A surface that mixes carboxylates with exposed aromatic rings poses an awkward chemical problem. A binder has to cover the rings while leaving the nearby charges either solvated or paired. The target here, an archaeal Archease domain-containing protein, presented such a surface to a helical minibinder of 89 residues.

Target sequence: MERYEVLEHTADLLIRGKGSTLEECYGNLAYGMFDQTVDLSSVRPLERRHVEVEGEDAEDALYSFLSELLFIENYEDLILCQFSVSIDGNRIVCDCAGERLDRSRMHIRGEIKAVTFHMMDINAAVPQVTVLFDV

Starting binder: MSLIEKVEHRKTDREYWRLGHETARILKKLAHKLRKMAARGAPEEEYRAKLAEFRKYAKLLERFRDLKLYEKFHGVAERSLEELERVLQ

The two are predicted to dock like this:
Amino acid sequence: MERYEVLEHTADLLIRGKGSTLEECYGNLAYGMFDQTVDLSSVRPLERRHVEVEGEDAEDALYSFLSELLFIENYEDLILCQFSVSIDGNRIVCDCAGERLDRSRMHIRGEIKAVTFHMMDINAAVPQVTVLFDV
Amino acid sequence: MSLIEKVEHRKTDREYWRLGHETARILKKLAHKLRKMAARGAPEEEYRAKLAEFRKYAKLLERFRDLKLYEKFHGVAERSLEELERVLQ
């Protein structure tokens, strides 16, 4: 089963995370976000990080979660490739792992500038989650 | 300690980067909330109070002009402010 899919959009990157649970959907969405910046097939889970965020509602929590992951990538040049997500109300906890960017070995696909609220869809019933990223 | 007070007491490069990123996040969240308020026809006084919060953090973002992230978010913040102020016209 695919972790995520990239949906048609005229200008920006629209990603849908899939899975058997909403928590898996969130982890797979995060995977897709990073996979669209660097081909994750060459990224190893060498360094671990613990992420914990809380939002006013589910959208705010998801926004904060993905934004924190992008912060880690921006500040540390750490490309994350594994995500273990727990969701409790509007609190999200993620144990994740990845590797510092190595331009001699990794294939860069692009850059994600920001997470957006636009077109954000959290569907716990399917489950699936869809986010538009500014590129 | 408030975000503004934390910026005044910055101790390390990591803390400075963190505070700049946090400021940008707050602006995005405030813009989202303001757009939702406008869509539902929130009372003008409520909207104005939230917009004042947005302006405060937009001004705070200027404290981070030497960060790479500033270039990403400054233009967005300015365009957002223009959009959000037009709601009141």
């Amino acid at each position: 089963m695919e972790r995520y899919e990239v949906l048609e959009h005229t200008a920006d990157l629209l990603i849908r995370g899939k899975g058997s649970t909403l928590e898996e959907c969130y982890g797979n969405l995060a995977y897709g976000m990073f996979d669209q910046t660097v081909d994750l097939s060459s990224v190893r889970p060498l360094e671990r990080r613990h992420v914990e965020v809380e939002g006013e509602d589910a959208e705010d929590a998801l926004y904060s979660f993905l934004s924190e992951l992008l912060f880690i990538e921006n500040y540390e040049d750490l490309i994350l490739c594994q995500f273990s997500v727990s969701i409790d109300g509007n609190r999200i906890v993620c144990d994740c792992a990845g590797e510092r960017l190595d331009r001699s070995r990794m294939h860069i696909r692009g850059e994600i500038k920001a997470v957006t609220f636009h077109m954000m869809d959290i569907n716990a019933a399917v489950p699936q989650v869809t986010v538009l990223f500014d590129v | 300690m408030s975000l503004i007070e934390k910026v005044e007491h910055r101790k390390t490069d990591r803390e400075y980067w963190r505070l700049g990123h946090e400021t940008a996040r707050i602006l995005k969240k405030l813009a989202h909330k303001l757009r939702k308020m406008a869509a539902r026809g929130a009372p003008e006084e409520e909207y104005r109070a939230k917009l004042a919060e947005f302006r405060k953090y937009a001004k705070l973002l200027e404290r981070f002009r030497d960060l790479k992230l500033y270039e990403k978010f400054h233009g967005v913040a300015e365009r957002s402010l223009e959009e959000l102020e037009r709601v009141l016209q």

All structures and rankings below came from computed predictions of the interface, and no affinity was measured. Each step was made on, and compared with, the best design so far, called the incumbent.

## Step 1: K28R/K72N

K28R/K72N was predicted to bind far better and became the incumbent. On the binder's second helix, Arg28 kept the lysine's contact with target Tyr63 and its salt bridge to Asp134, while adding packing against Thr116 and Phe117 and a hydrogen bond to the Val115 backbone. On the fourth helix, Asn72 still touched target Lys113, and binder Lys68 gained a salt bridge to Glu111. Arginine's broader hydrogen bonding and reduced repulsion near Lys113 may both have helped.

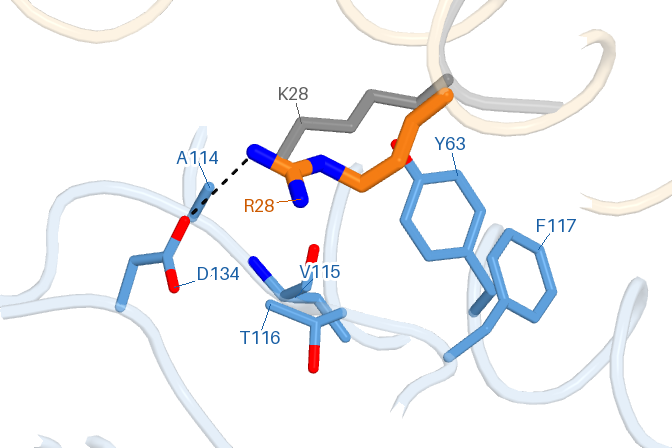
K28R near target Tyr63, Val115 and Asp134, with the old side chain gray, the new one orange and target residues blue. These views use one predicted model apiece and draw its polar contacts as dashes; the description keeps to bonds found in a majority of the models.

## Step 2: R14M/R18F/R25E

R14M/R18F/R25E ranked far lower. Along the second helix, Met14 lost contact with target Tyr75, and positions 18 and 25 both gave up salt bridges to Glu68. Binder Phe18 still met target Phe71, and Glu25 hydrogen-bonded to Tyr63 and Ser67. Removing three positive charges and adding a negative one probably suited this acidic surface poorly.

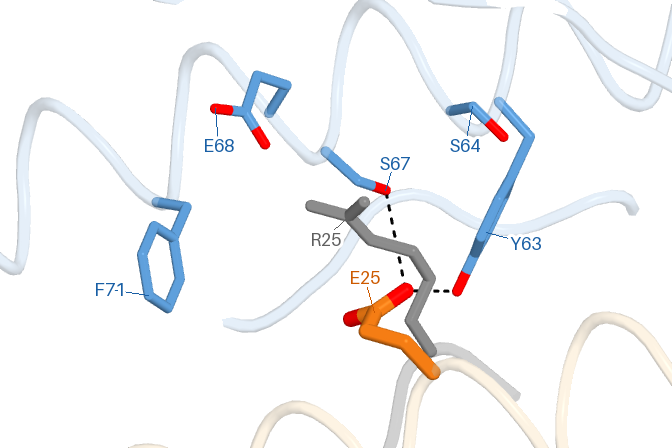
R25E beside target Tyr63, Ser67 and Glu68.

## Step 3: H21F

H21F was predicted to be damaging. In the middle of the second helix, phenylalanine kept histidine's contacts with target Ser67 and Phe71 and also reached Leu70, while binder Lys68 lost its bridge to Glu111. The local contacts did not explain the drop.

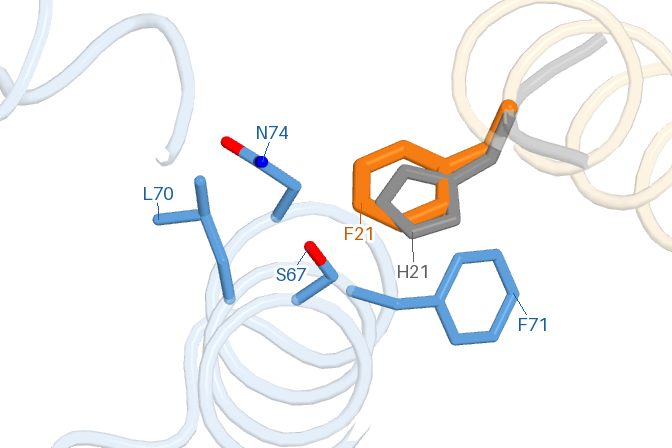
H21F among target Ser67, Leu70 and Phe71.

## Step 4: R25P

With R25P, the design was predicted to bind worse. Binder Arg25 had touched target Tyr63 and Ser67 and paired with Glu68, whereas proline retained only Tyr63. Proline also lacks the backbone amide hydrogen that a helix relies on, so it may have strained the main binding helix.

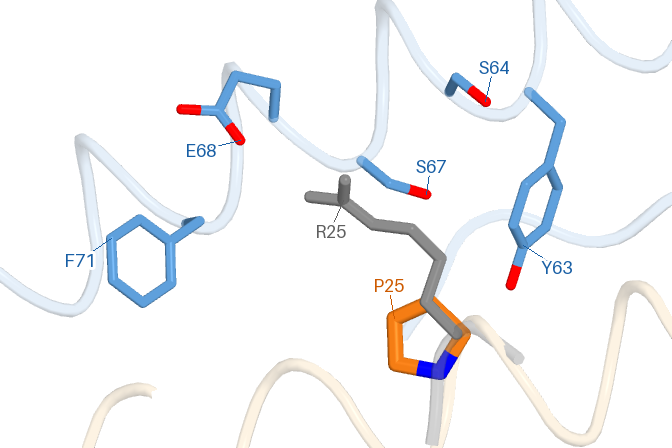
R25P facing target Tyr63, Ser67 and Glu68.

## Step 5: R18V

R18V ranked lower than the incumbent. Valine lay against target Phe71 and Tyr75 but could not replace arginine's salt bridge to Glu68, and several contacts elsewhere disappeared. Arginine probably fitted because it could both cover a ring and reach a carboxylate.

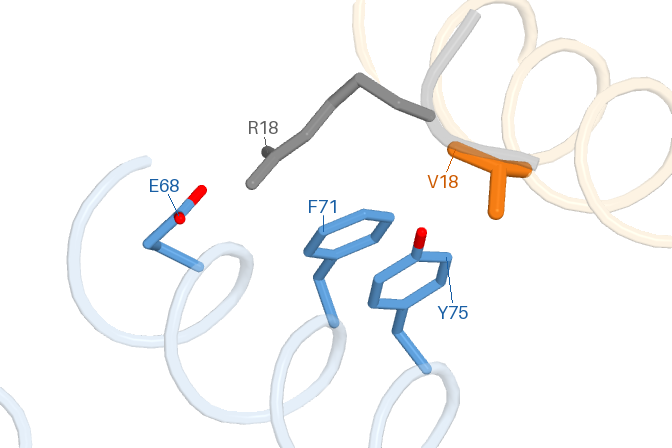
R18V with target Glu68, Phe71 and Tyr75.

## Step 6: R25F/R28E/K29Y

The triple change R25F/R28E/K29Y was predicted to bind worse. These second-helix positions lost their salt bridges to target Glu68, Asp134 and Asp60, respectively, and binder Glu28 touched only Tyr63. A hydrogen bond from Tyr29 to target Glu56 and new bridges from binder Lys33 apparently did not make up for that.

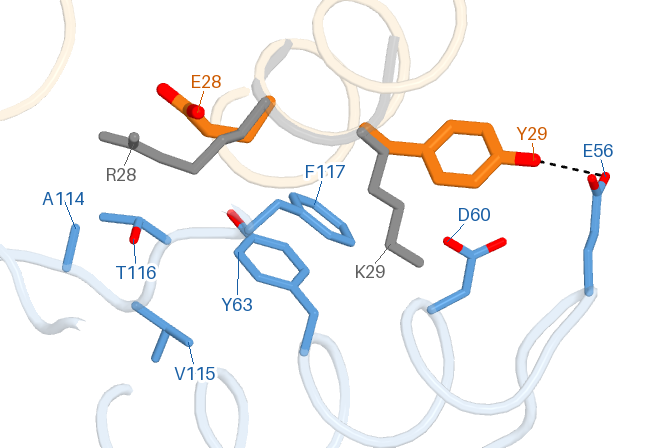
K29Y and R28E near target Glu56, Asp60, Tyr63 and Phe117.

## Step 7: R14M/H32L

R14M/H32L was predicted to be severely damaging. Binder Met14 still touched target Tyr75, and Leu32 still touched Phe117, but the histidine's hydrogen bond to Glu59 was gone. The binder also shifted on the target, losing the salt bridges of its Arg25 and Arg28. Neither change could be blamed alone.

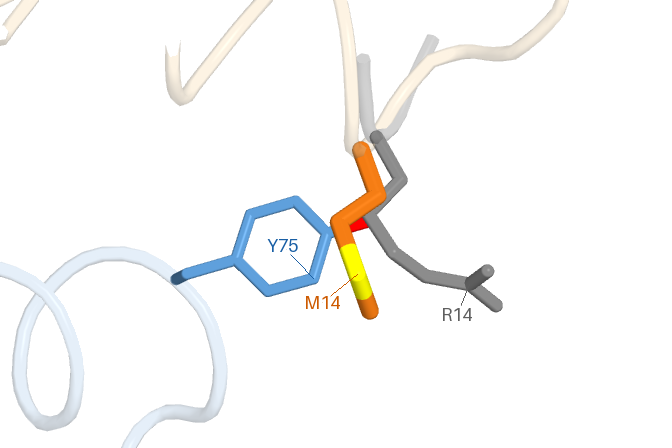
R14M next to target Tyr75.

## Step 8: R18K

R18K ranked lower. Lysine preserved the positive charge and the contact with target Phe71, but the salt bridge to Glu68 was absent from this model. Arginine's longer reach and forked tip may have made that pairing easier to hold.

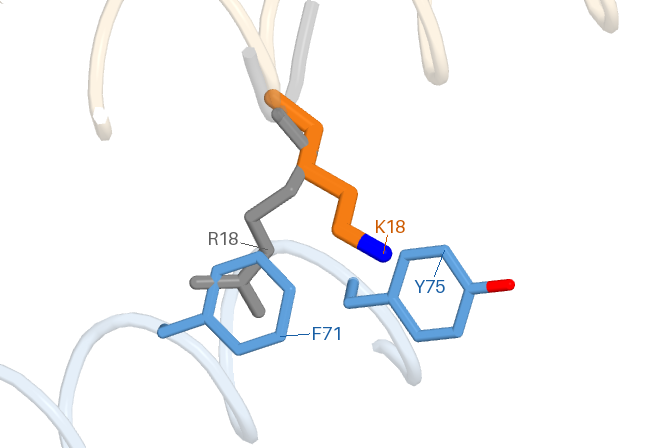
R18K near target Phe71 and Tyr75, with the old binder superimposed on the new pose.

## Step 9: R18Y/H32E/N72Y

R18Y/H32E/N72Y was predicted to bind far worse. The binder could not be placed reliably, so its new contacts were unknown. Previously, these positions had engaged target Glu68 and Phe71, Glu59 and Phe117, and Lys113, respectively. Losing the arginine and putting an acid near Glu59 were plausible liabilities.

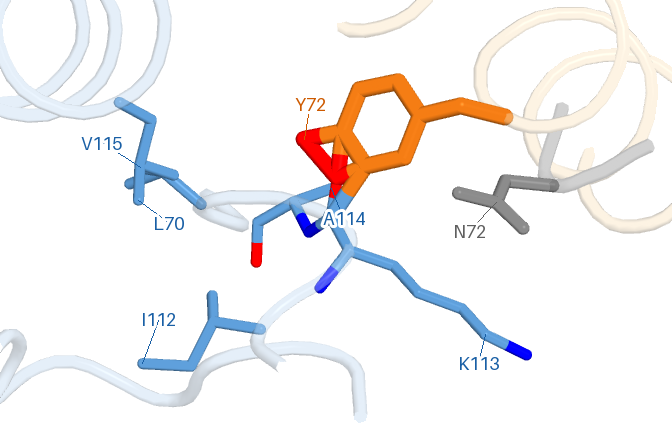
N72Y with target Leu70, Lys113 and Ala114.

## Step 10: R14Y

R14Y was predicted to be advantageous and was carried forward. Near the start of the second helix, arginine had rested against target Tyr75 alone. Tyrosine contacted both Tyr75 and Phe71, and binder Trp17 also gained contact with Phe71. A broad ring probably covered this aromatic patch more effectively than a flexible, charged chain.

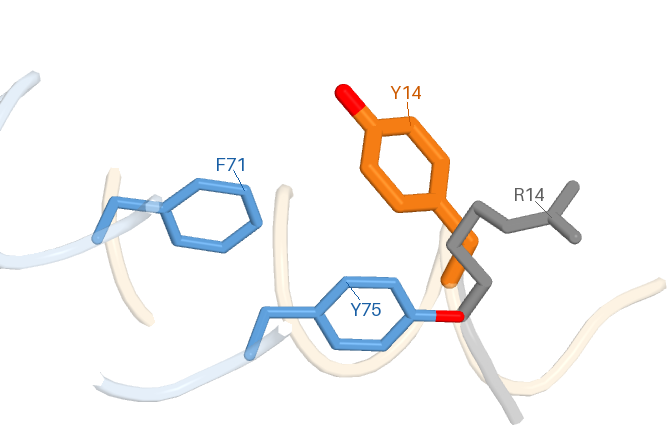
R14Y beside target Phe71 and Tyr75.

## Step 11: F73H

F73H ranked higher and joined the incumbent. On the fourth helix, Phe73 had made no persistent target contact, and histidine only grazed target Lys113 and Ala114. Its binder neighbor Asn72, however, gained a hydrogen bond to the Lys113 backbone, so the benefit may have been indirect.

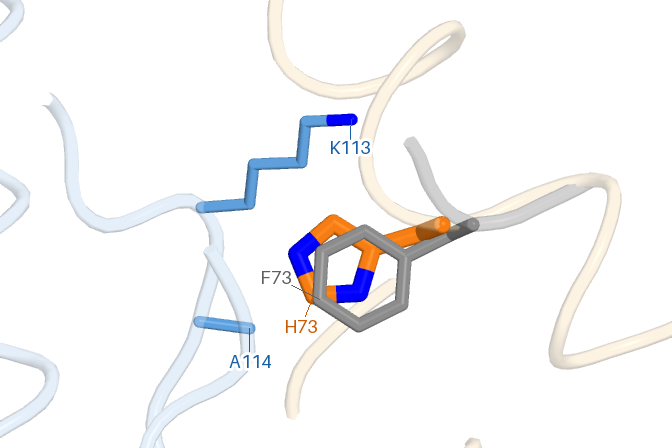
F73H near target Lys113 and Ala114.

## Step 12: R28F/N72R

The pair R28F/N72R was predicted to bind worse. Binder Phe28 touched target Tyr63 and Ala114 but forfeited the salt bridge to Asp134. Arg72 stayed against target Lys113 without the backbone hydrogen bond, bringing like charges together, and binder Lys68 lost its bridge to Glu111. Either change could have accounted for the decline.

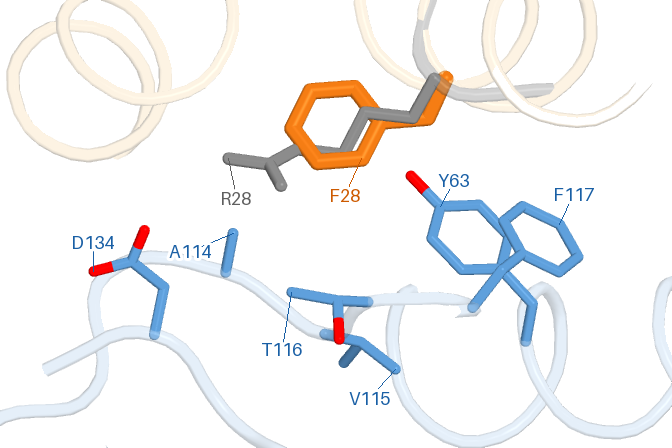
R28F among target Tyr63, Ala114 and Asp134.

## Step 13: N72H

N72H was predicted to be tolerated, ranking about level, and the incumbent kept Asn72. Histidine remained against target Lys113 but exchanged the hydrogen bond to that backbone for one to Asp134. Binder Arg25 also rearranged, leaving target Ser64 for Ser67 and Glu68. The gains and losses seemed to cancel.

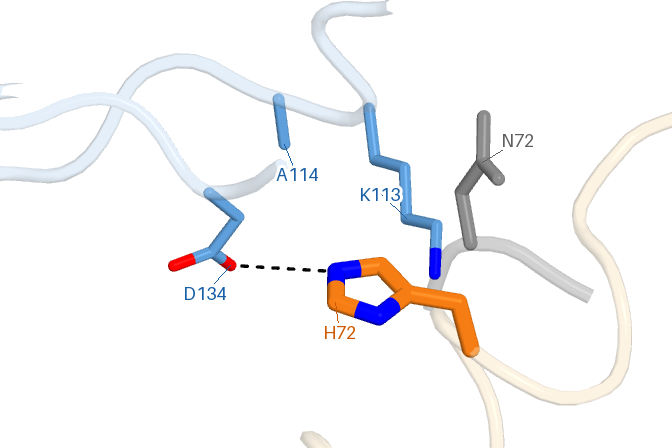
N72H with target Lys113, Ala114 and Asp134.

## Step 14: R25M

R25M was predicted to bind better and was retained. In the incumbent, Arg25 had touched target Tyr63 and hydrogen-bonded to Ser64, with no bridge to Glu68. Methionine lay against Tyr63 and Ser67, while binder Lys29 took up a hydrogen bond to Ser64. A flexible, helix-friendly, nonpolar chain may have filled this space more cheaply than an unpaired charge.

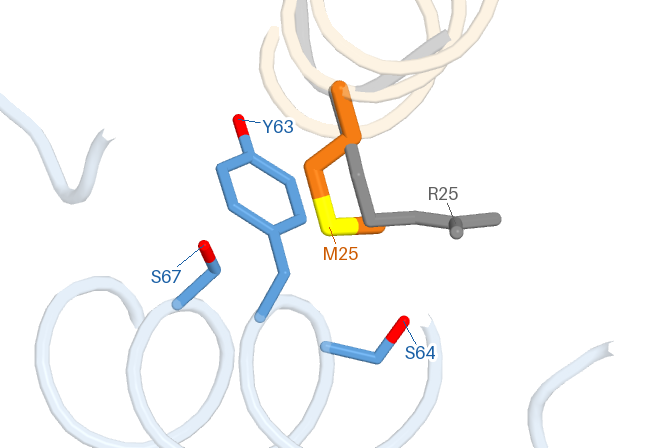
R25M facing target Tyr63, Ser64 and Ser67.

## Step 15: R18K/K29V/H32L

R18K/K29V/H32L ranked lower. This time binder Lys18 kept the bridge to target Glu68. Val29 and Leu32 preserved their aromatic contacts, but the former lost target Asp60 and Ser64 and the latter lost Glu59. Binder Lys36 also parted from Asp57. The missing polar links to this acidic cluster were a likely cause.

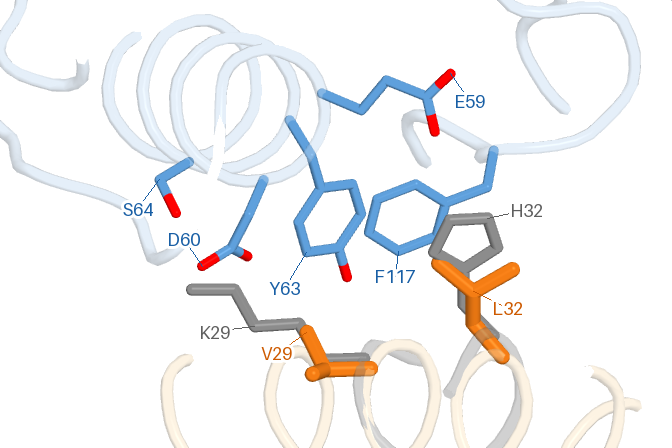
K29V and H32L near target Glu59, Asp60, Ser64 and Phe117.

## Step 16: R10I/W17H/L69V

R10I/W17H/L69V was predicted to be advantageous and became the incumbent. Binder positions 10, in a loop, and 69, on the fourth helix, had no lasting target contact before or after. His17 kept tryptophan's contacts with target Phe71 and Tyr75 but not Asn74, while binder Asp13 and the Tyr14 backbone gained hydrogen bonds to Tyr75. The smaller ring may have let the helix settle, although its effect was not isolated.

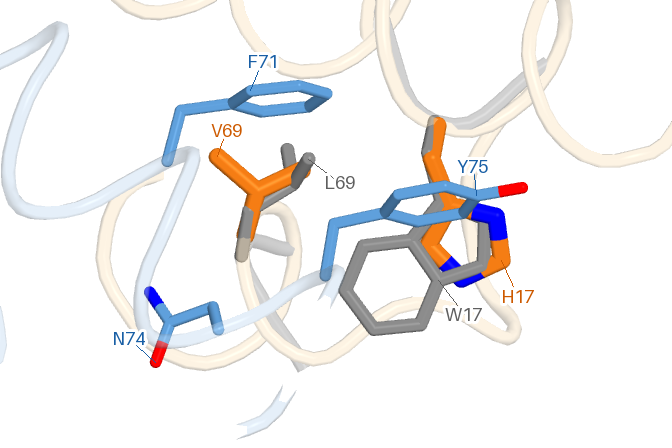
W17H and L69V with target Phe71, Asn74 and Tyr75.

## What the predictions favored

The design from step 16 was the best overall, ranking far higher than the start with a confidently predicted interface. It carried R10I/R14Y/W17H/R25M/K28R/L69V/K72N/F73H.

Final binder: MSLIEKVEHIKTDYEYHRLGHETAMILRKLAHKLRKMAARGAPEEEYRAKLAEFRKYAKLLERFRDLKVYENHHGVAERSLEELERVLQ

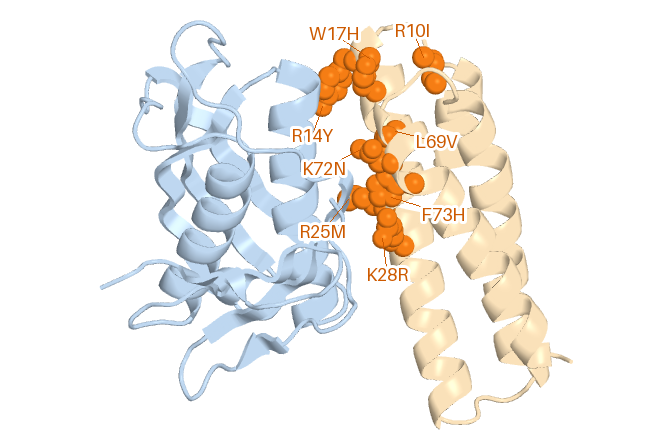
The final complex, with the target pale blue, the binder pale orange and side chains that differ from the start as orange spheres.

The binder's second helix carried most of the interface. Against target Phe71 and Tyr75, the predictions favored rings with polar groups: tyrosine at 14, histidine over phenylalanine at 21 and, as part of a combined change, histidine at 17. Methionine suited position 25, beside target Tyr63.

Around the target's acids, they favored side chains that could pack and pair at once: Arg18 for Glu68, Arg28 for Asp134, Lys29 for Asp60 and His32 for Glu59. On the fourth helix, near target Lys113, asparagine or histidine served at 72, and histidine was preferred at 73.

The changes to avoid were proline at 25, shorter replacements for Arg18, and combinations that put acidic or nonpolar side chains at 28, 29 or 32. Overall, the predictions favored covering the target's rings while keeping partners for its carboxylates.